# Reshaping a minibinder against alpha-acetolactate decarboxylase

The binder covered an exposed beta strand and the neighbouring loops on alpha-acetolactate decarboxylase from Bacteroidota, a surface rich in aromatic and other nonpolar side chains. All structures and outcomes here were computed, and none came from an assay.

Target sequence: MKDVMWKGELHGKIHLDTIKEKKSLYGLGPVEYLSGEVLIINGKSYKSTAVSGTTMKVEESYNINAPFFGYANIPEWREQQLPDSIRTIQQLERYLNQTTTSDKRPFMFRLAGIMQQAKIHVVNLPKGAKVSSPAEAHQGQVNYKVSNEQSDIIGFFSTEHKAIFTHHDSFLHMHLITADRKKMGHLDEMLLKKGTVKLYLPR

Starting binder, 76 residues: MVKYSEEEIKLLREAAKGDGNLSLLPEAFQLYVWRKSGGPLKFYVSPAALEDPEIYRVHLDIVREAVREIDEQEAQ

In silico complex, binder last:
Amino acid sequence: MKDVMWKGELHGKIHLDTIKEKKSLYGLGPVEYLSGEVLIINGKSYKSTAVSGTTMKVEESYNINAPFFGYANIPEWREQQLPDSIRTIQQLERYLNQTTTSDKRPFMFRLAGIMQQAKIHVVNLPKGAKVSSPAEAHQGQVNYKVSNEQSDIIGFFSTEHKAIFTHHDSFLHMHLITADRKKMGHLDEMLLKKGTVKLYLPR
Amino acid sequence: MVKYSEEEIKLLREAAKGDGNLSLLPEAFQLYVWRKSGGPLKFYVSPAALEDPEIYRVHLDIVREAVREIDEQEAQ
């Protein structure tokens, strides 16, 4: 190919403000050039960018370009208590696989509750970096810890679309935002606090 | 069982040819996601992102699987 194949991931092709219906809008994806993370929760759009190894900036904005973006308008959710035995990402993955039908995937879901522990990251690709593998897309990525914080998680579950909605070895792709809106990013690890977490599935 | 209209089947079959029409594949993939999820899920992927051969192949394979399922249903 004559052109660099990363133009979509670096260049961004959807401007999120052009999404017409913002009521009940949920969504997630990366910021153009892999320069941050995006989470839309109930019509409010957040962007996170790394500031330092320990701090990030989270701002409310629709003025964002994304090369990939998954989204849905979901005015009503089916709420249920997440079983206390489900605390980790792997346990959640198994649970969703066992309790939902395969003919209605992919689907979006939410969790709300206390993250006893969580690790999130914000992509922060250095300007001009070349990316030819998933590992290279994580160059400059910054990792952050969440401890005992009320948070919302928005995610996709899919068994047939690894590497598009989810990583190639996982059925899940999740972004987390803390209740104070000071931390937001891609969820890598979690330990949910028993008895505090509700699961929301599309009605 | 996922059911597509005649127009939707035409779109999926054209995109499945894999002849380099990058504008058709994002539209076909979005249709697949919407139908497979039962609505309202949408997934945008840019035509420029599909210039990556790995990303292109993954999306094309999914659309081709949808066409195979349609062909199997029609053959019954």

The binder's short strand paired with the target's through backbone hydrogen bonds, while its second and fourth helices lay against the loop holding target His161, Ile164 and Phe165. Each mutant was built on the best design so far and compared with it. Mutated residues always belong to the binder.

## Leu22 to Arg, Ser37 to Ala, Tyr44 to His

With these mutations, the binder was expected to bind less tightly, and they were dropped. Tyr44, on the strand, had lain against target Lys13, Ile14 and Pro67 and hydrogen-bonded to the Lys13 backbone, whereas Leu22 and Ser37 had contributed little contact. Histidine offers a smaller, more polar ring, a plausible cause, but the mutant could not be placed reliably.

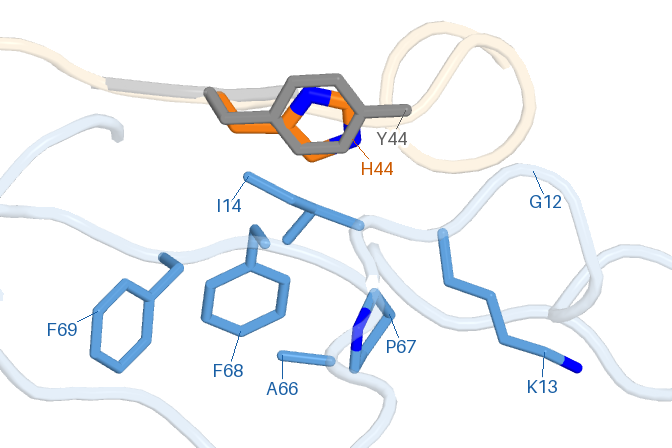
Tyr44 to His near target Lys13, Ile14 and Pro67, with the old side chain gray, the new one orange and the target's residues blue. These views use one predicted model apiece and draw its polar contacts as dashes; the text follows the consensus of the predictions, so the two can differ.

## Glu51 to Ile, Ile62 to Arg

Under this mutant, interaction with the target was predicted to be disfavoured, so it was set aside. Glu51 had no lasting contact, but Ile62, in the fourth helix, had rested against target His161. A long, charged arginine may suit that spot poorly, although no dependable model of the complex emerged.

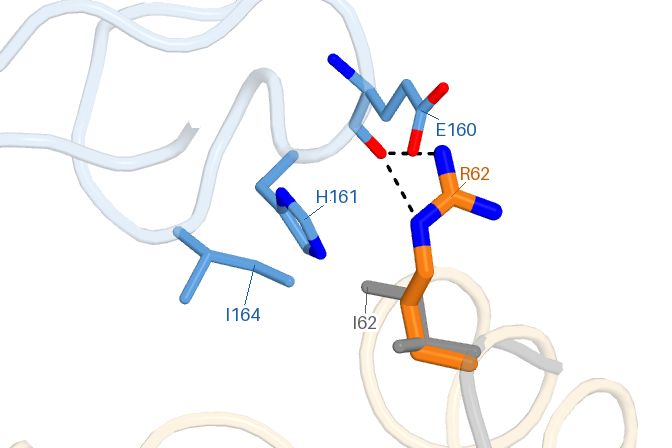
Ile62 to Arg beside target Glu160, His161 and Ile164.

## Asp52 to Ser, Val58 to Ala

This pair helped predicted binding and was carried forward. Loop position 52 stayed clear of the target, and the smaller Ala58 still reached target Ile164 from the fourth helix. Elsewhere, binder Gln30 gained contact with target Trp6, and binder Tyr44 with target Glu9. The binder may have settled a little differently, but neither mutation could be credited alone.

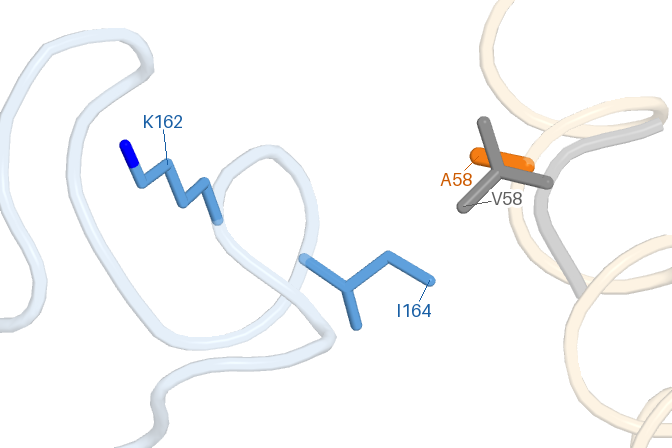
Val58 to Ala near target Lys162 and Ile164.

## Gln30 to Tyr, Leu41 to Trp

The modelled outcome was a steep decline in binding, and the mutant was discarded. Gln30 had touched target Trp6, while Leu41, just before the strand, had nestled against target Pro106 and Phe156. Tryptophan may have been too bulky there, though the mutant's position was too uncertain to check.

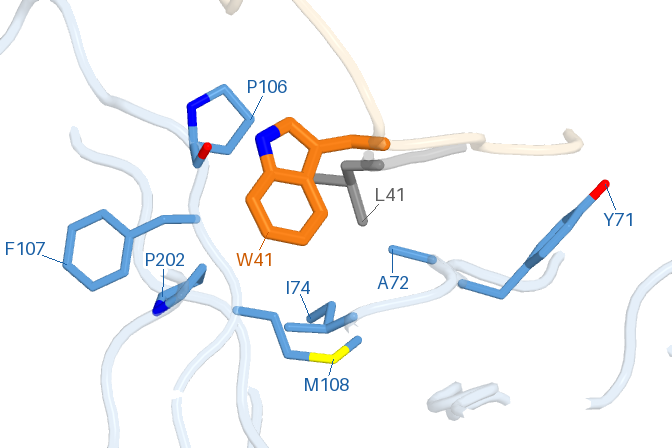
Leu41 to Trp among target Tyr71, Pro106, Phe107 and Met108.

## Glu8 to Asp, Ser37 to Thr, Leu41 to Asn

Here the binder was expected to bind far less tightly, and nothing was kept. Glu8 and Ser37 had only grazed the target. Asparagine is close to leucine in size, but its amide is costly to bury among nonpolar groups such as target Pro106 and Phe156. That made position 41 the likeliest cause, although no trustworthy arrangement was obtained.

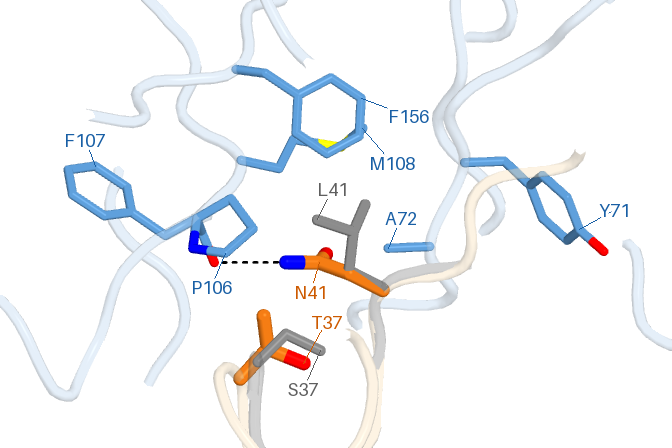
Leu41 to Asn and Ser37 to Thr near target Pro106, Met108 and Phe156.

## Leu31 to Tyr, Phe43 to Tyr

Interaction was predicted to be favoured, making this the best design so far. On the strand, Tyr43 kept phenylalanine's contacts with target Ile164 and Phe165 but lost those with Phe68, Phe69 and Gly70. Position 31 and binder Glu27 both left target Trp6, and binder Leu41 replaced Phe29 as a partner of target Phe165. These mostly lost contacts did not explain the gain.

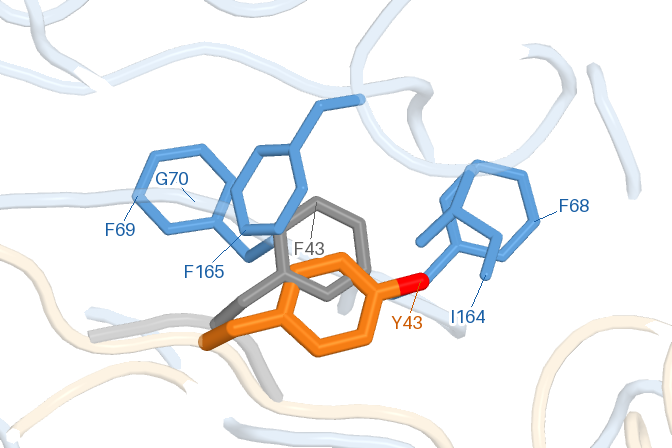
Phe43 to Tyr beside target Phe68, Phe69, Gly70, Ile164 and Phe165.

## Gln30 to Ala, His59 to Tyr, Ile62 to Val

These mutations helped computed binding, and all were retained. Position 30 had no lasting contact before or after. Tyr59 met target Ile164 as histidine had, while the shorter Val62 kept target His161 and let go of Ile164. Binder Tyr43 also reached target Gly70. Tyrosine's larger ring may have covered the nonpolar isoleucine better, but its effect was not isolated.

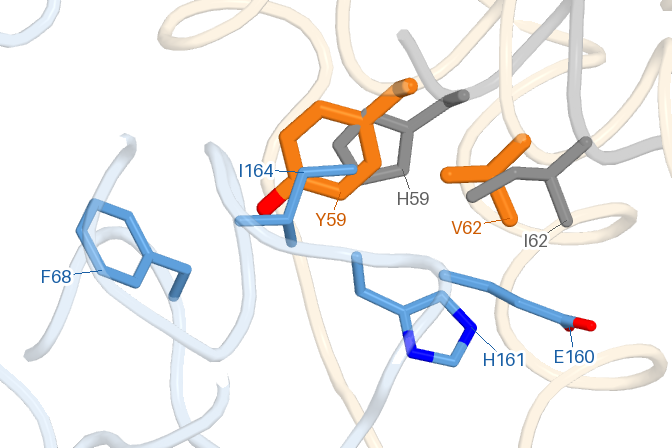
Ile62 to Val and His59 to Tyr near target Phe68, His161 and Ile164.

## Ser46 to Phe, Glu54 to Leu

The result was a large decline in predicted binding, and the pair was rejected. Just past the strand, Phe46 added contacts with target Lys13 and Pro67 and kept its backbone pairing, but lost serine's additional hydrogen bond to the Pro67 backbone. Leu54 kept target Pro134 and lost Ser133. Extra nonpolar surface apparently did not repay the loss of polar groups.

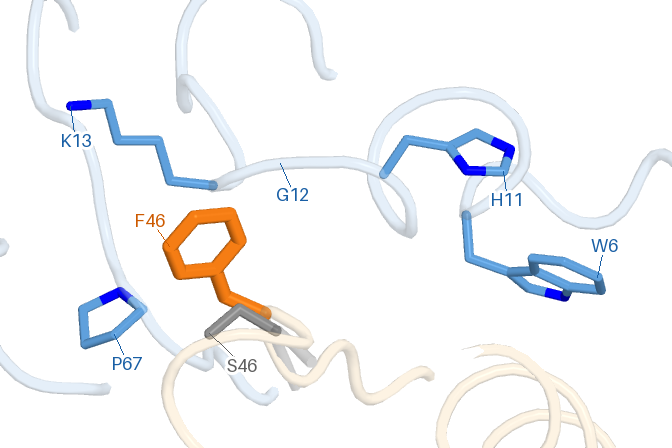
Ser46 to Phe beside target Gly12, Lys13 and Pro67.

## Phe29 to Leu, Tyr44 to Phe

This mutant was expected to bind less tightly and was not kept. In the second helix, Phe29 had spanned target His161, Ile164 and Phe165, whereas leucine reached only Ile164. Phe44 kept most of tyrosine's contacts but lost target Trp6 and the hydrogen bond to the Lys13 backbone. Either loss could have mattered, and new contacts from binder Tyr32, Val33 and Leu41 did not compensate.

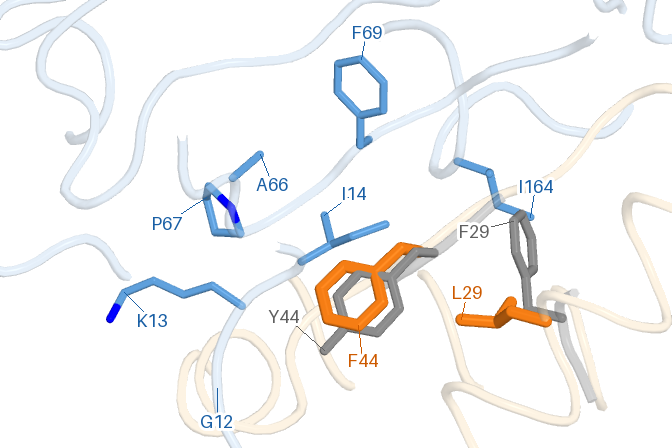
Tyr44 to Phe and Phe29 to Leu with target Lys13, Ile14, Pro67 and Ile164.

## Pro40 to Ile, Ala49 to Val

Under these mutations, modelled interaction was favoured, and both were carried forward. Pro40 had only brushed the target, but Ile40 met target Ile74. In the third helix, Val49 reached target Pro67, where alanine had made no lasting contact. Binder Leu41 gained target Phe107, and binder Ser46 hydrogen-bonded to the target Gly12 backbone. Modest branched side chains seemed to fill space at both ends of the strand.

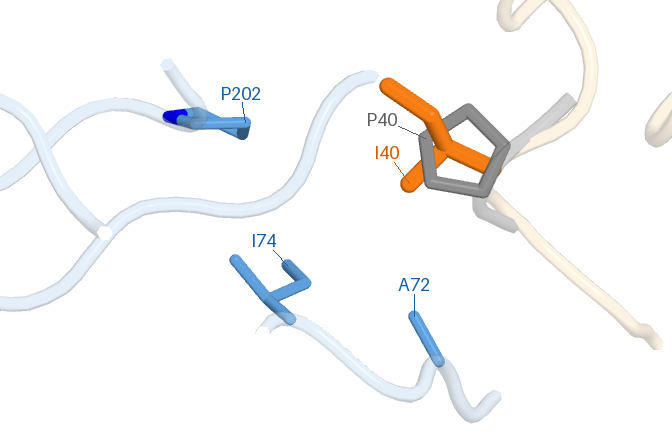
Pro40 to Ile near target Ala72, Ile74 and Pro202.

## Tyr43 to Met, Ala48 to Tyr

The pair hurt predicted binding and was dropped. Met43 kept target Phe165 but exchanged Phe69 and Gly70 for Phe68. Tyr48 added target Gly12 to alanine's contact with His11. A flat ring may fit over target Gly70 better than flexible methionine, although the bulk at position 48 could also have been responsible.

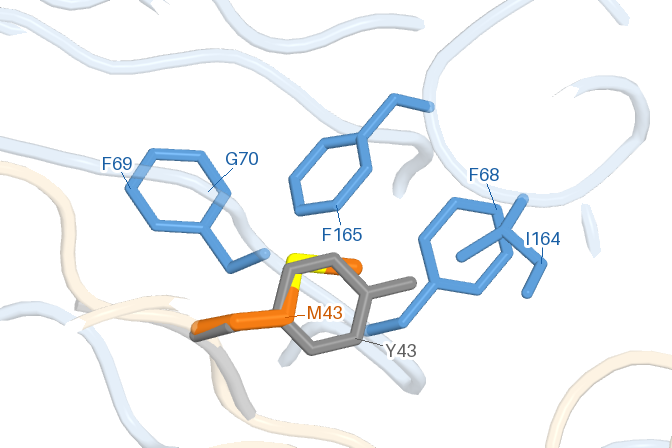
Tyr43 to Met beside target Phe68, Phe69, Gly70 and Phe165.

## Leu41 to Ile, Tyr43 to Asp

Computed binding declined sharply, and the mutant was discarded. Ile41 lost target Met108, and Asp43 only skimmed target Phe69, Gly70 and Phe165. The binder shifted, its Phe29 leaving target Phe165 and its Ser46 losing the bond to target Gly12. A short, charged side chain in this nonpolar patch was probably the greater burden.

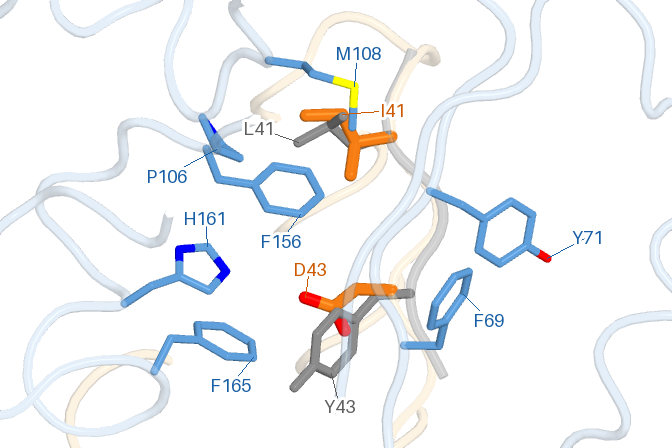
Leu41 to Ile and Tyr43 to Asp among target Phe69, Pro106, Met108 and Phe165.

## Glu54 to Arg, Ala58 to Thr

The binder was expected to bind about as tightly, so the best design so far stood. Arg54 touched target Pro134 more lightly than glutamate had, and Thr58 kept alanine's contact with target Ile164. Both positions in the fourth helix seemed tolerant, even of a charge reversal at 54.

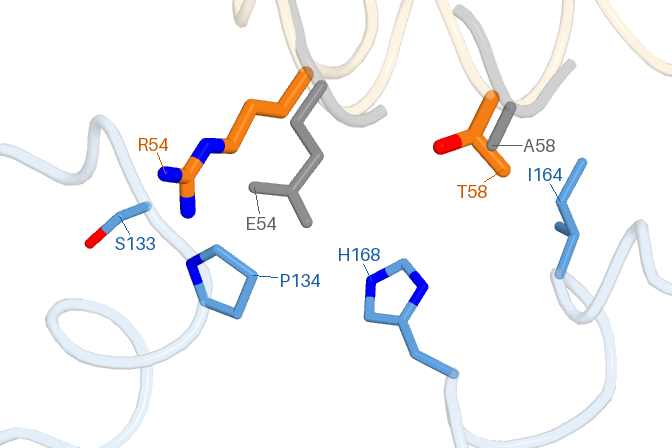
Ala58 to Thr and Glu54 to Arg near target Ser133, Pro134 and Ile164.

## Phe29 to Leu, Ile40 to Tyr, Val45 to Trp

Interaction was predicted to be strongly disfavoured, and the set was rejected. Tyr40 added target Ala72, Pro202 and a hydrogen bond to the Met108 backbone, while Trp45 extended from target Phe68 to Ile164. However, Leu29 lost target Phe165, and the binder shifted, giving up contacts with target Phe107, Gly12 and Pro134. The large rings may have pushed it out of place.

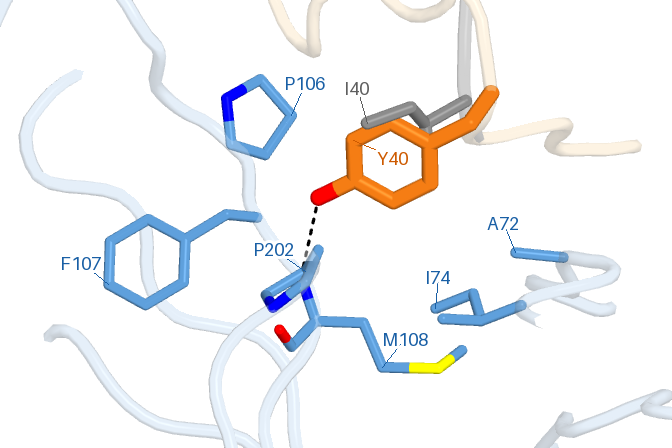
Ile40 to Tyr among target Ala72, Ile74, Met108 and Pro202.

## Lys36 to Ala, Tyr44 to Phe

These mutations were roughly neutral for predicted binding and were not adopted. Position 36 only grazed the target loop from Asp103 to Pro106 in either form. Phe44 again lost the hydrogen bond to target Lys13 but kept its other contacts. The hydroxyl therefore looked dispensable, which pointed to Phe29 to Leu as the likelier cause of the earlier decline alongside Phe44.

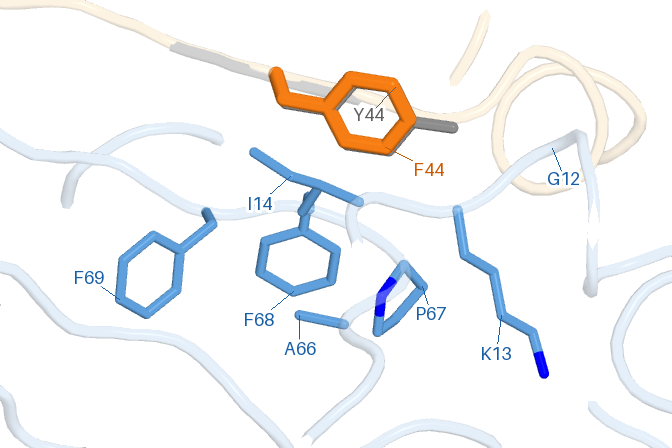
Tyr44 to Phe beside target Lys13, Ile14, Pro67 and Phe69.

## The final design and what the target wants

The best design overall was the one completed by Pro40 to Ile and Ala49 to Val. It also carried Ala30, Tyr31, Tyr43, Ser52, Ala58, Tyr59 and Val62. It was predicted to bind far better than the start, with a confidently modelled interface.

Final sequence: MVKYSEEEIKLLREAAKGDGNLSLLPEAFAYYVWRKSGGILKYYVSPAVLESPEIYRAYLDVVREAVREIDEQEAQ

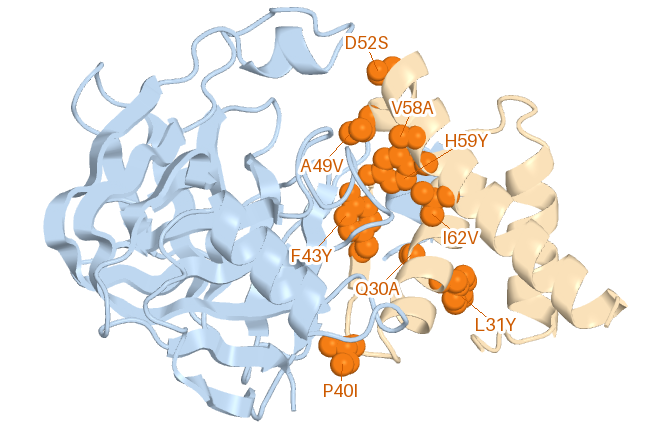
The whole final complex, with the target pale blue, the binder pale orange and side chains that differ from the start as orange spheres.

The predictions favoured a binder anchored by backbone pairing of its residues 42, 44 and 46 with target Tyr71, Phe69 and Pro67. Along that stretch they favoured leucine at 41 against target Pro106, Phe107, Met108 and Phe156, aromatic rings at 43 and 44, and a small hydrogen-bonding serine at 46. Branched nonpolar residues at 40 and 49 suited its ends. Around target His161, Ile164 and Phe165, the preferred binder had rings at 29 and 59 and compact side chains at 58 and 62.

Since mutations came in groups, these preferences remained inferences. The predictions argued against polar or oversized residues at 41, charge at 43 or 62, loss of the ring at 29, and large rings at 40, 45 or 46, even when those added contacts.